# Antibody variants against human eukaryotic translation initiation factor 2 subunit 1

The target was the S1 motif domain of human eukaryotic translation initiation factor 2 subunit 1: EDVVMVNVRSIAEMGAYVSLLEYNNIEGMILLSELSRRRIRSINKLIRIGRNECVVVIRVDKEKGYIDLSKR

The starting antibody Fv, numbered sequentially along each chain, was: VH: EVQLVQSGAEVKKPGSSVKVSCKASGGSLRYSTFSWVRQAPGQGLEWMGAILLDHGLTNYAQKFQGRVTITADESTSTAYMELSSLRSEDTAVYYCARINLAKSLRMYWGQGTLVTVSS VL: NFMLTQPHSVSESPGKTVTISCTRSSGSIGDTYVQWYQQRPGSAPTTVIYENKIRSSGVPDRFSGSIDSSSNSASLTISGLKTEDEADYYCQSFDISSSTSVFGGGTKLTVL

Computed backbone of the complex, before any changes:
């Protein structure tokens, strides 16, 4: 449940693809289902391409190399 | 060299369902999305929905909500799209397309599957 | 939800330059990346430009993509037009708020 800094590299259908700044720019994904727990009309205020964001690690799958992240 | 191979053409009657497959080969499937996009004769490209393969998460265009189901089998690297309650207006070429988010937003397209709905 | 509007058709002579516009109806064109697809008759689409301006491998450098925030639009520019460039062209981007993909209506390019 670490809090980490990421840079948003791209946004697609299911979330934002990011690099983890503190971990030699390894890859992760902010799932868009985890961006808003409320009805937020301006979700681009939560994340933007090229912006550094503070996020929480919610799951690490070491076998497949996934790092799932949440913006809170 | 990513390749997407789709199942063959289908002829369907109104009210039935169709399920199209899309098998990916080549490259890693980590953080891959598979989208389904259709094209009616003489018309443009219409996004239907997508699946994030390794998570099984789906999202659908509102127009198709309730009629489309997108699934995947990660072990065979295959995505599926099922469209129910078919109408003549569903006659189209159905494309699958893949993005490897770990690489780029470059979309790779399957060859397309013609589905003809006629009575 | 937003729409991406493209001209229905454009035409130009071989050797000339054409620009195909892609205007976003609400929100900012810069919120997410824009892709461009080429579709020749009877064929599947192929990606020619992704992430606003990056050419797919094998795409000639006479194809370029750009973004104009003042007109809220993206553009595909093809210089030195060749007859093989005759195709339908689609822009596409992502809608953050709905987690969907949005395609433009397509532009038929005729090279005469």
């Amino acid at each position: 449940e670490d809090v980490v800094m990421v840079n948003v590299r791209s946004i697609a259908e299911m979330g934002a693809y990011v690099s983890l700044l503190e971990y030699n720019n390894i890859e992760g994904m902010i799932l868009l289902s985890e961006l808003s727990r409320r009805r937020i009309r301006s979700i681009n205020k939560l994340i933007r391409i090229g912006r550094n964001e503070c996020v929480v690690v919610i799951r690490v799958d070491k076998e497949k190399g996934y790092i799932d992240l949440s913006k809170r | 060299e990513v390749q997407l191979v789709q199942s063959g053409a289908e002829v369907k009657k109104p009210g039935s369902s169709v399920k199209v497959s899309c098998k990916a080969s080549g490259g890693s499937l980590r953080y891959s999305t598979f989208s389904w996009v259709r094209q009616a004769p003489g018309q443009g490209l219409e996004w239907m929905g997508a699946i994030l393969l390794d998570h099984g998460l789906t999202n659908y265009a509102q127009k198709f909500q309730g009629r489309v189901t997108i699934t995947a089998d990660e072990s065979t690297s295959t995505a599926y799209m099922e469209l129910s309650s078919l109408r003549s207006e569903d006659t189209a070429v159905y494309y699958c397309a893949r993005i490897n988010l770990a690489k780029s937003l470059r979309m790779y397209w399957g060859q397309g599957t013609l589905v003809t709905v006629s009575s | 939800n937003f729409m991406l509007t493209q001209p229905h058709s454009v035409s130009e002579s071989p050797g000339k330059t054409v620009t195909i516009s892609c205007t976003r109806s609400s929100g900012s064109i810069g919120d997410t990346y824009v892709q461009w697809y080429q579709q020749r008759p009877g064929s599947a689409p192929t990606t020619v430009i992704y992430e606003n301006k990056i050419r797919s491998s094998g795409v000639p450098d006479r194809f370029s993509g750009s973004i104009d925030s003042s007109s809220n639009s993206a553009s595909l520019t093809i210089s030195g037009l060749k007859t093989e460039d005759e195709a339908d062209y689609y822009c596409q981007s992502f809608d953050i708020s709905s987690s969907t993909s949005v395609f433009g209506g397509g532009t038929k390019l005729t090279v005469l």

All structures and binding changes here were computed by a model rather than measured.

1. With light-chain D to S at position 31, in CDR-L1, the prediction was that the binder might well bind less avidly. The aspartate had rested against target N44 and hydrogen-bonded to it. The shorter serine may have lost that reach, but the variant could not be placed reliably on the target. The starting design was kept.

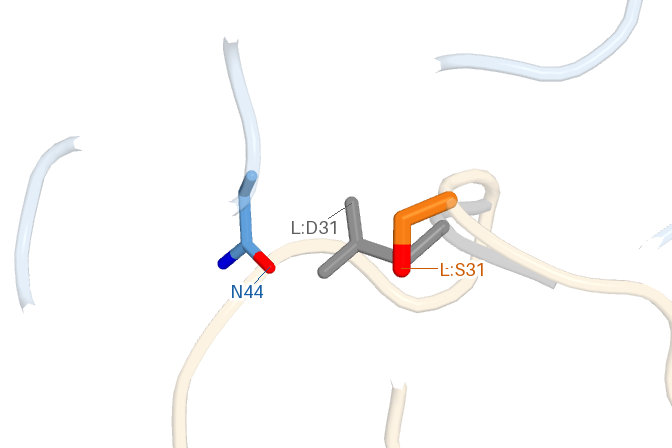
Light-chain D to S at position 31 beside target N44, with the old side chain gray, the new one orange and the target blue. These views use one predicted model apiece and draw its polar contacts as dashes; the text goes by what most predictions agree on, which may be fewer bonds.

2. With heavy-chain H to K at position 55 (CDR-H2) and light-chain F to S at position 94 (CDR-L3), the modelled binder appeared to bind less tightly. The histidine had contacted target L31 and Y66 and hydrogen-bonded to D68, while the phenylalanine had covered target A12 and E13. Losing either ring could have mattered, but no dependable structure emerged. Neither replacement was kept.

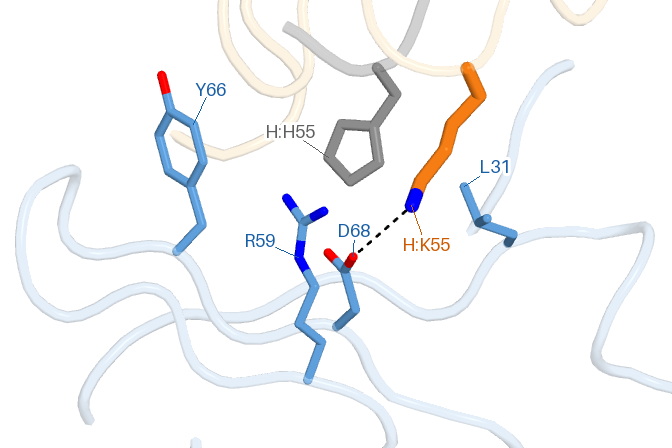
Heavy-chain H to K at position 55, with target L31, R59, Y66 and D68.

3. Swapped into the starting design, heavy-chain S to T at position 32 (CDR-H1) and light-chain F to Y at position 94 left predicted binding about the same. Neither serine nor threonine touched the target consistently. Tyrosine covered target A12 and E13 as phenylalanine had, suggesting that their shared ring did the work. The starting design stood.

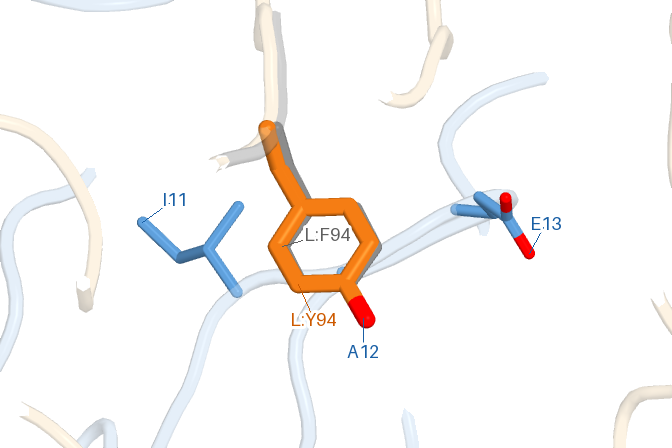
Light-chain F to Y at position 94, with target I11, A12 and E13.

4. For heavy-chain N to Y at position 59 (CDR-H2) with light-chain S to Y at position 101 (CDR-L3), the forecast was a probable impairment, and a large one. The asparagine had lain against target M14, and the serine against target E13. Bulky rings may have crowded this target loop, although the model offered no trustworthy arrangement to check. Both were dropped.

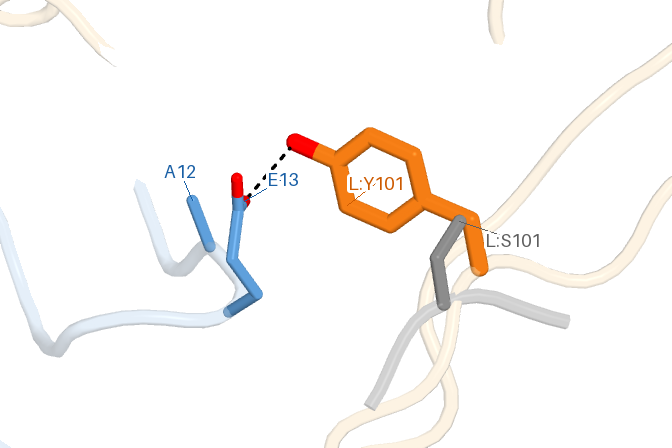
Light-chain S to Y at position 101, with target A12 and E13.

5. With light-chain I to V at position 96 and S to G at position 99, both in CDR-L3, the model suggested that the binder might well bind slightly more avidly. Valine kept isoleucine's hydrophobic contacts with target I11 and I43 but lost N44. Glycine only grazed target E13 and L32, whereas serine had packed against L32. These reduced contacts did not explain the gain. This variant became the best design so far.

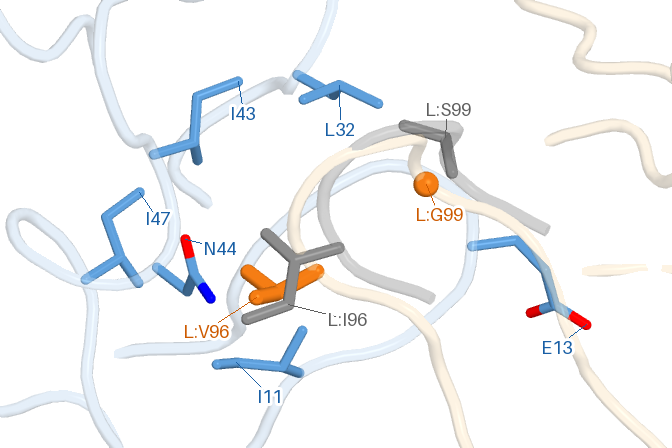
Light-chain I to V at position 96 and S to G at position 99, with target I11, E13, L32, I43 and N44.

6. With light-chain F to Y at position 94 alone, the binder appeared in the model to bind about as tightly as the best design so far. Both rings contacted target I11, A12 and E13. The added hydroxyl made no hydrogen bond to the target and seemed merely tolerated, so phenylalanine stayed.

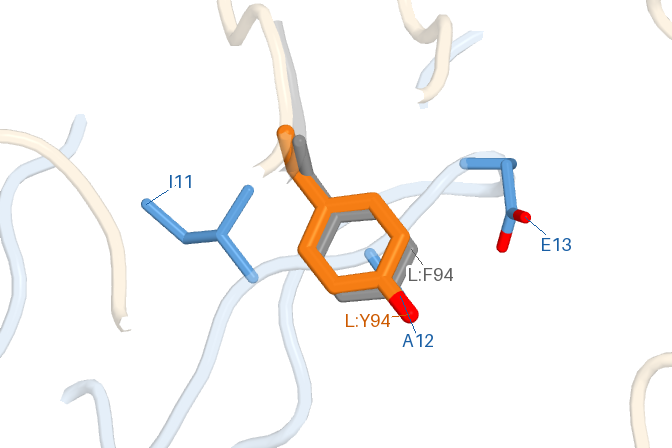
Light-chain F to Y at position 94, beside target I11, A12 and E13.

7. Swapped into the best design so far, heavy-chain L to Y at position 101, in CDR-H3, boosted predicted binding. Tyrosine retained leucine's contacts with target A12, Y17 and M29, added M14, and hydrogen-bonded to both the backbone and side chain of E13. Combining a broad packing surface with a polar tip probably helped, even though heavy-chain S35 lost its own bond to target E13. The replacement was carried forward.

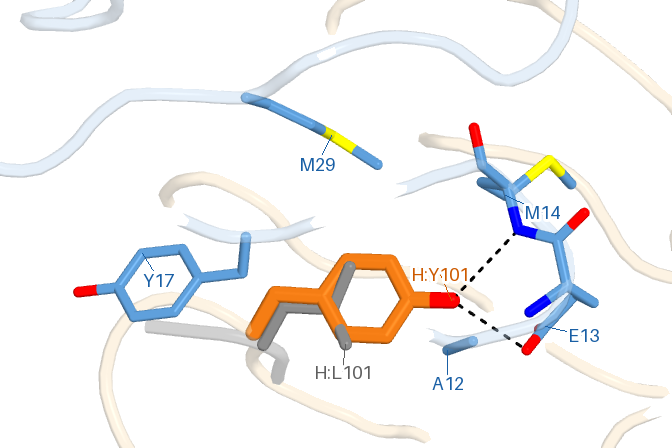
Heavy-chain L to Y at position 101, with target A12, E13, M14, Y17 and M29.

8. Heavy-chain D to S at position 54 (CDR-H2) with light-chain T to S at position 100 (CDR-L3) was computed to be a probable improvement. The contacts gave little explanation: heavy-chain position 54 still lay against target Y66, and light-chain position 100 still only brushed target E13. Removing a negative charge from a loop facing target D68 may have helped, but neither replacement was tested alone. Both were kept.

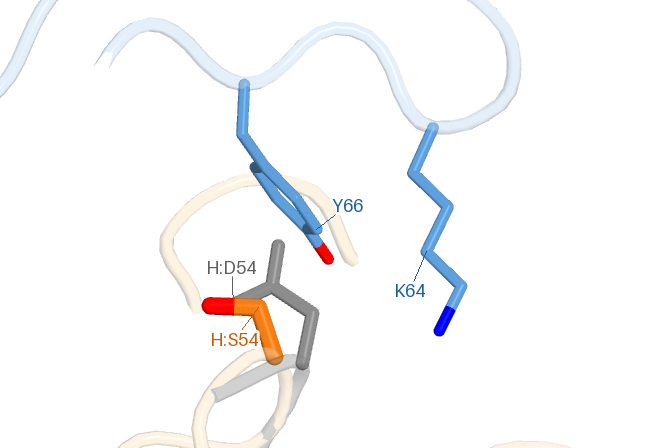
Heavy-chain D to S at position 54, with target K64 and Y66.

9. With heavy-chain S to I at position 54 and A to G at position 102 (CDR-H3), the binder might well, by prediction, bind less avidly. Isoleucine met target Y66 as serine had, gaining no new partner for its bulk. Alanine had packed against target E27, whereas glycine scarcely reached E27 or Y17. The added bulk, the missing methyl or a looser loop could each have contributed. Both were discarded.

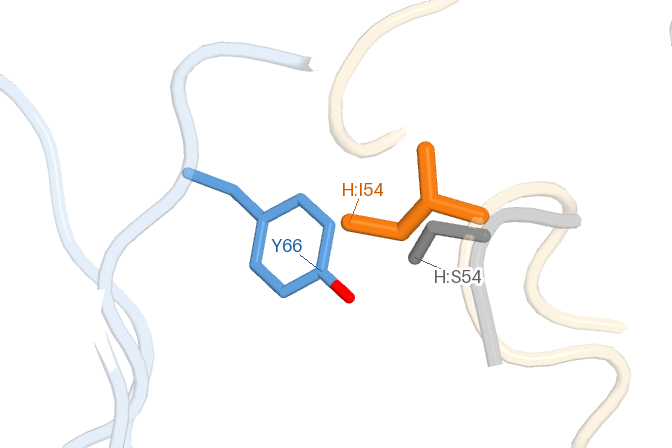
Heavy-chain S to I at position 54, with target Y66.

10. With heavy-chain T to V at position 58 (CDR-H2) and light-chain Y to S at position 33 (CDR-L1), the modelled binder appeared to bind less tightly. Valine lost threonine's faint contact with target M14. The tyrosine had spanned target S10 and I49, but serine only skimmed I49. Lost ring packing was a plausible cause, though the pairing left that unproven. Neither was retained.

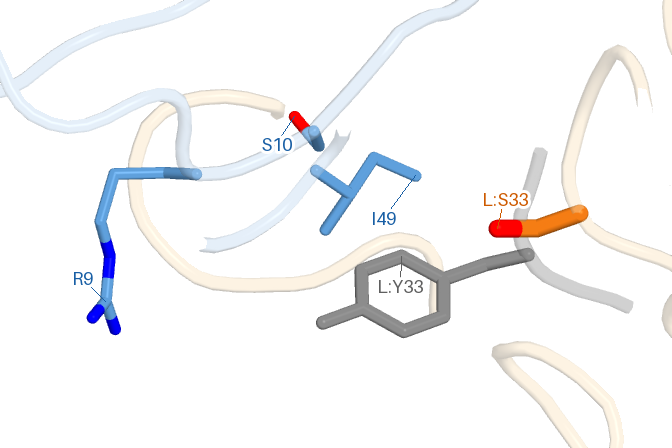
Light-chain Y to S at position 33, with target R9, S10 and I49.

11. Introduced into the best design so far, heavy-chain Y to L at position 101 and light-chain F to Y at position 94 impaired predicted binding. Leucine touched target A12, Y17 and M29 but could not supply tyrosine's hydrogen bond to E13. The light-chain ring kept target A12 and E13 and added I11. Because that replacement had been neutral in variant 6, leucine was the likelier cause. Both were set aside.

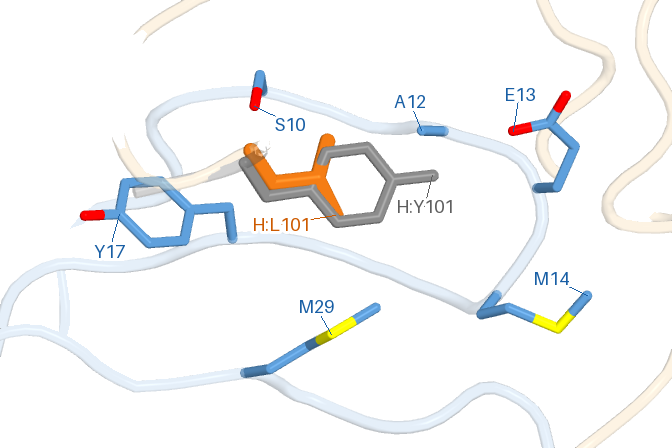
Heavy-chain Y to L at position 101, with target A12, E13, Y17 and M29.

12. For heavy-chain Y to K at position 31 (CDR-H1) and Y to N at position 101, the prediction was a probable impairment. Heavy-chain Y31 had contacted target Y17, E27, G28, M29 and Y66 and hydrogen-bonded to the I67 backbone. Lysine managed only Y66 packing and a bond to the E27 backbone, and neighbouring heavy-chain R30 lost its salt bridge to target E27. Asparagine lost the bond to target E13 and hardly reached Y17 or E27. Smaller polar side chains apparently could not stand in for this pair of rings, and both tyrosines stayed.

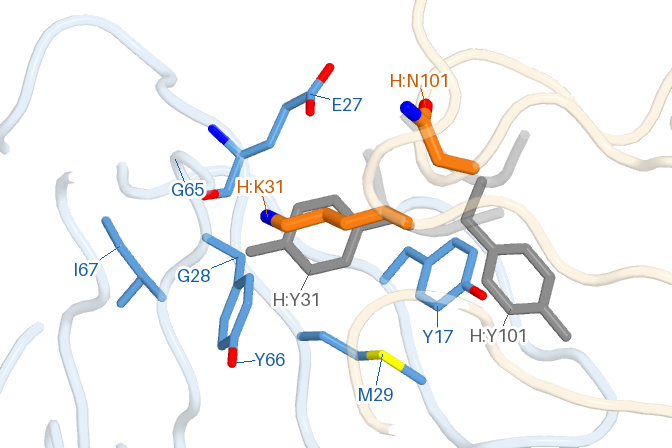
Heavy-chain Y to K at position 31 and Y to N at position 101, with target Y17, E27, M29, Y66 and I67.

13. With heavy-chain H to Y at position 55, the model indicated that the binder might well bind far less avidly. Tyrosine preserved the hydrogen bond to target D68 and added packing on L31 and Y66, so its own contacts did not explain the drop. Elsewhere, heavy-chain Y31 lost target E27 and G28, and heavy-chain N59 lost target M14. The larger ring may have shifted how the loops sat. Histidine was kept.

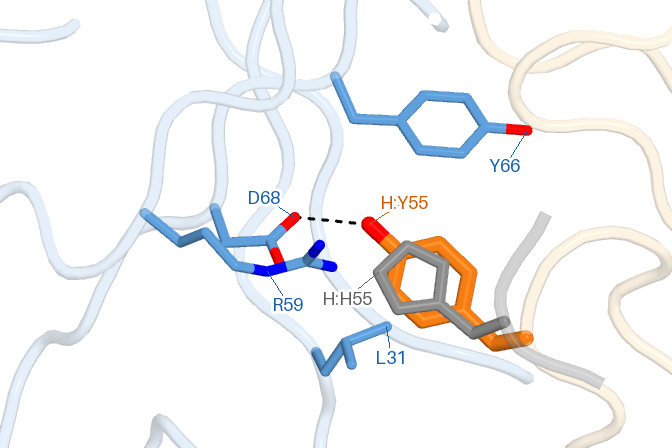
Heavy-chain H to Y at position 55, with target L31, R59, Y66 and D68.

14. With heavy-chain Y to L at position 101 alone, the binder appeared in the prediction to bind less tightly. Leucine contacted target Y17 and M29, giving up A12 and the hydrogen bond to E13. Heavy-chain T33 and N59 also lost their bonds to target E13. This mirrored variant 7 and suggested that tyrosine, which stayed, supported a network around that glutamate.

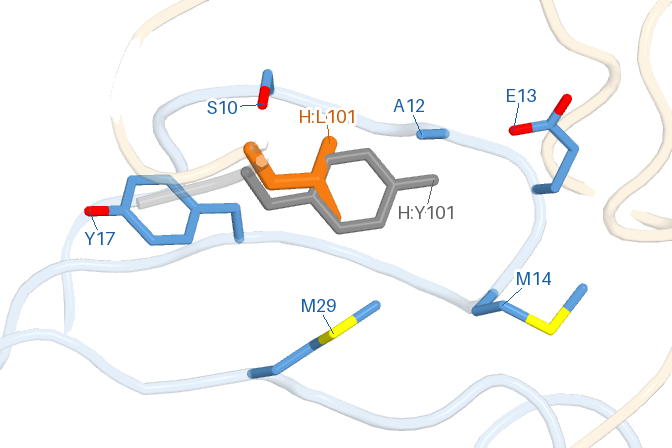
Heavy-chain Y to L at position 101, beside target A12, E13, M14, Y17 and M29.

15. Placed in the best design so far, light-chain D to S at position 31 and Y to H at position 33 weakened predicted binding. The aspartate had by now rested against target I43, while serine made only glancing contact with I11, N44 and I49. Histidine kept tyrosine's partners, target S10 and I49. The result agreed with variant 1, though the smaller ring may also have contributed. Neither was adopted.

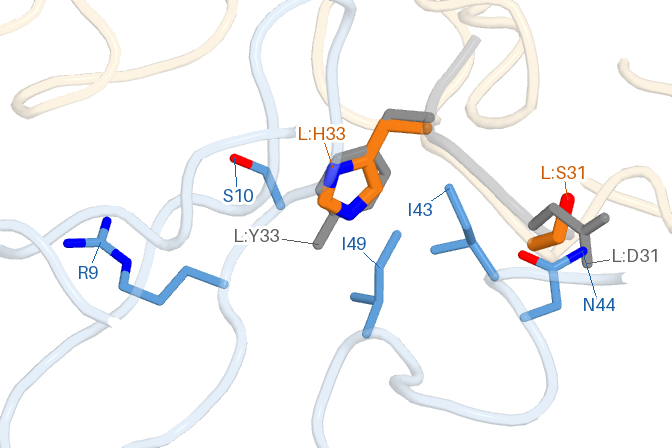
Light-chain D to S at position 31 and Y to H at position 33, with target S10, I43, N44 and I49.

The best design overall was variant 8: VH: EVQLVQSGAEVKKPGSSVKVSCKASGGSLRYSTFSWVRQAPGQGLEWMGAILLSHGLTNYAQKFQGRVTITADESTSTAYMELSSLRSEDTAVYYCARINYAKSLRMYWGQGTLVTVSS VL: NFMLTQPHSVSESPGKTVTISCTRSSGSIGDTYVQWYQQRPGSAPTTVIYENKIRSSGVPDRFSGSIDSSSNSASLTISGLKTEDEADYYCQSFDVSSGSSVFGGGTKLTVL

It carried heavy-chain S54 and Y101 and light-chain V96, G99 and S100. It was predicted to bind far better than the starting design, with moderate confidence in the modelled interface.

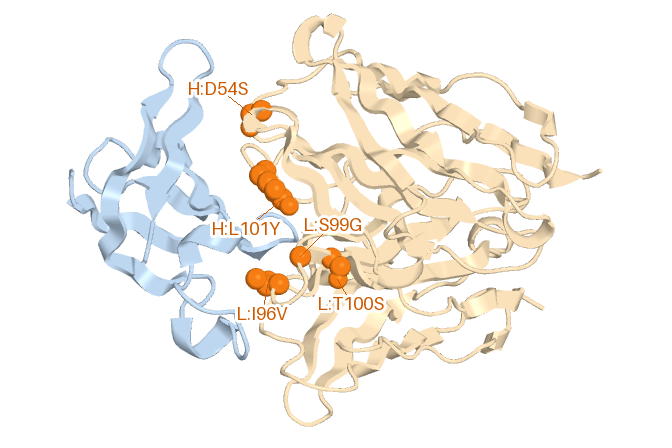
The final complex, with the target pale blue, the binder pale orange and side chains that differ from the start as orange spheres.

For this target, the predictions favored an interface built around two heavy-chain tyrosines. Heavy-chain Y31 spread across the target strands bearing Y17, M29 and Y66. Heavy-chain Y101, the best-supported gain, combined ring packing with a hydrogen bond to target E13. Heavy-chain position 55 did best with histidine facing target D68. Heavy-chain R30 and E74 formed salt bridges with target E27 and K64, respectively, though neither was varied.

On the light chain, the predictions favored aspartate over serine at position 31 and accepted phenylalanine or tyrosine at 94. Paired replacements gave weaker support for tyrosine at 33, valine at 96 against target I11, L32 and I43, and small residues at 99, 100 and heavy-chain 54. The predictions argued against trading interface rings for smaller side chains, and most strongly against tyrosine at heavy-chain 55, or at heavy-chain 59 and light-chain 101 together.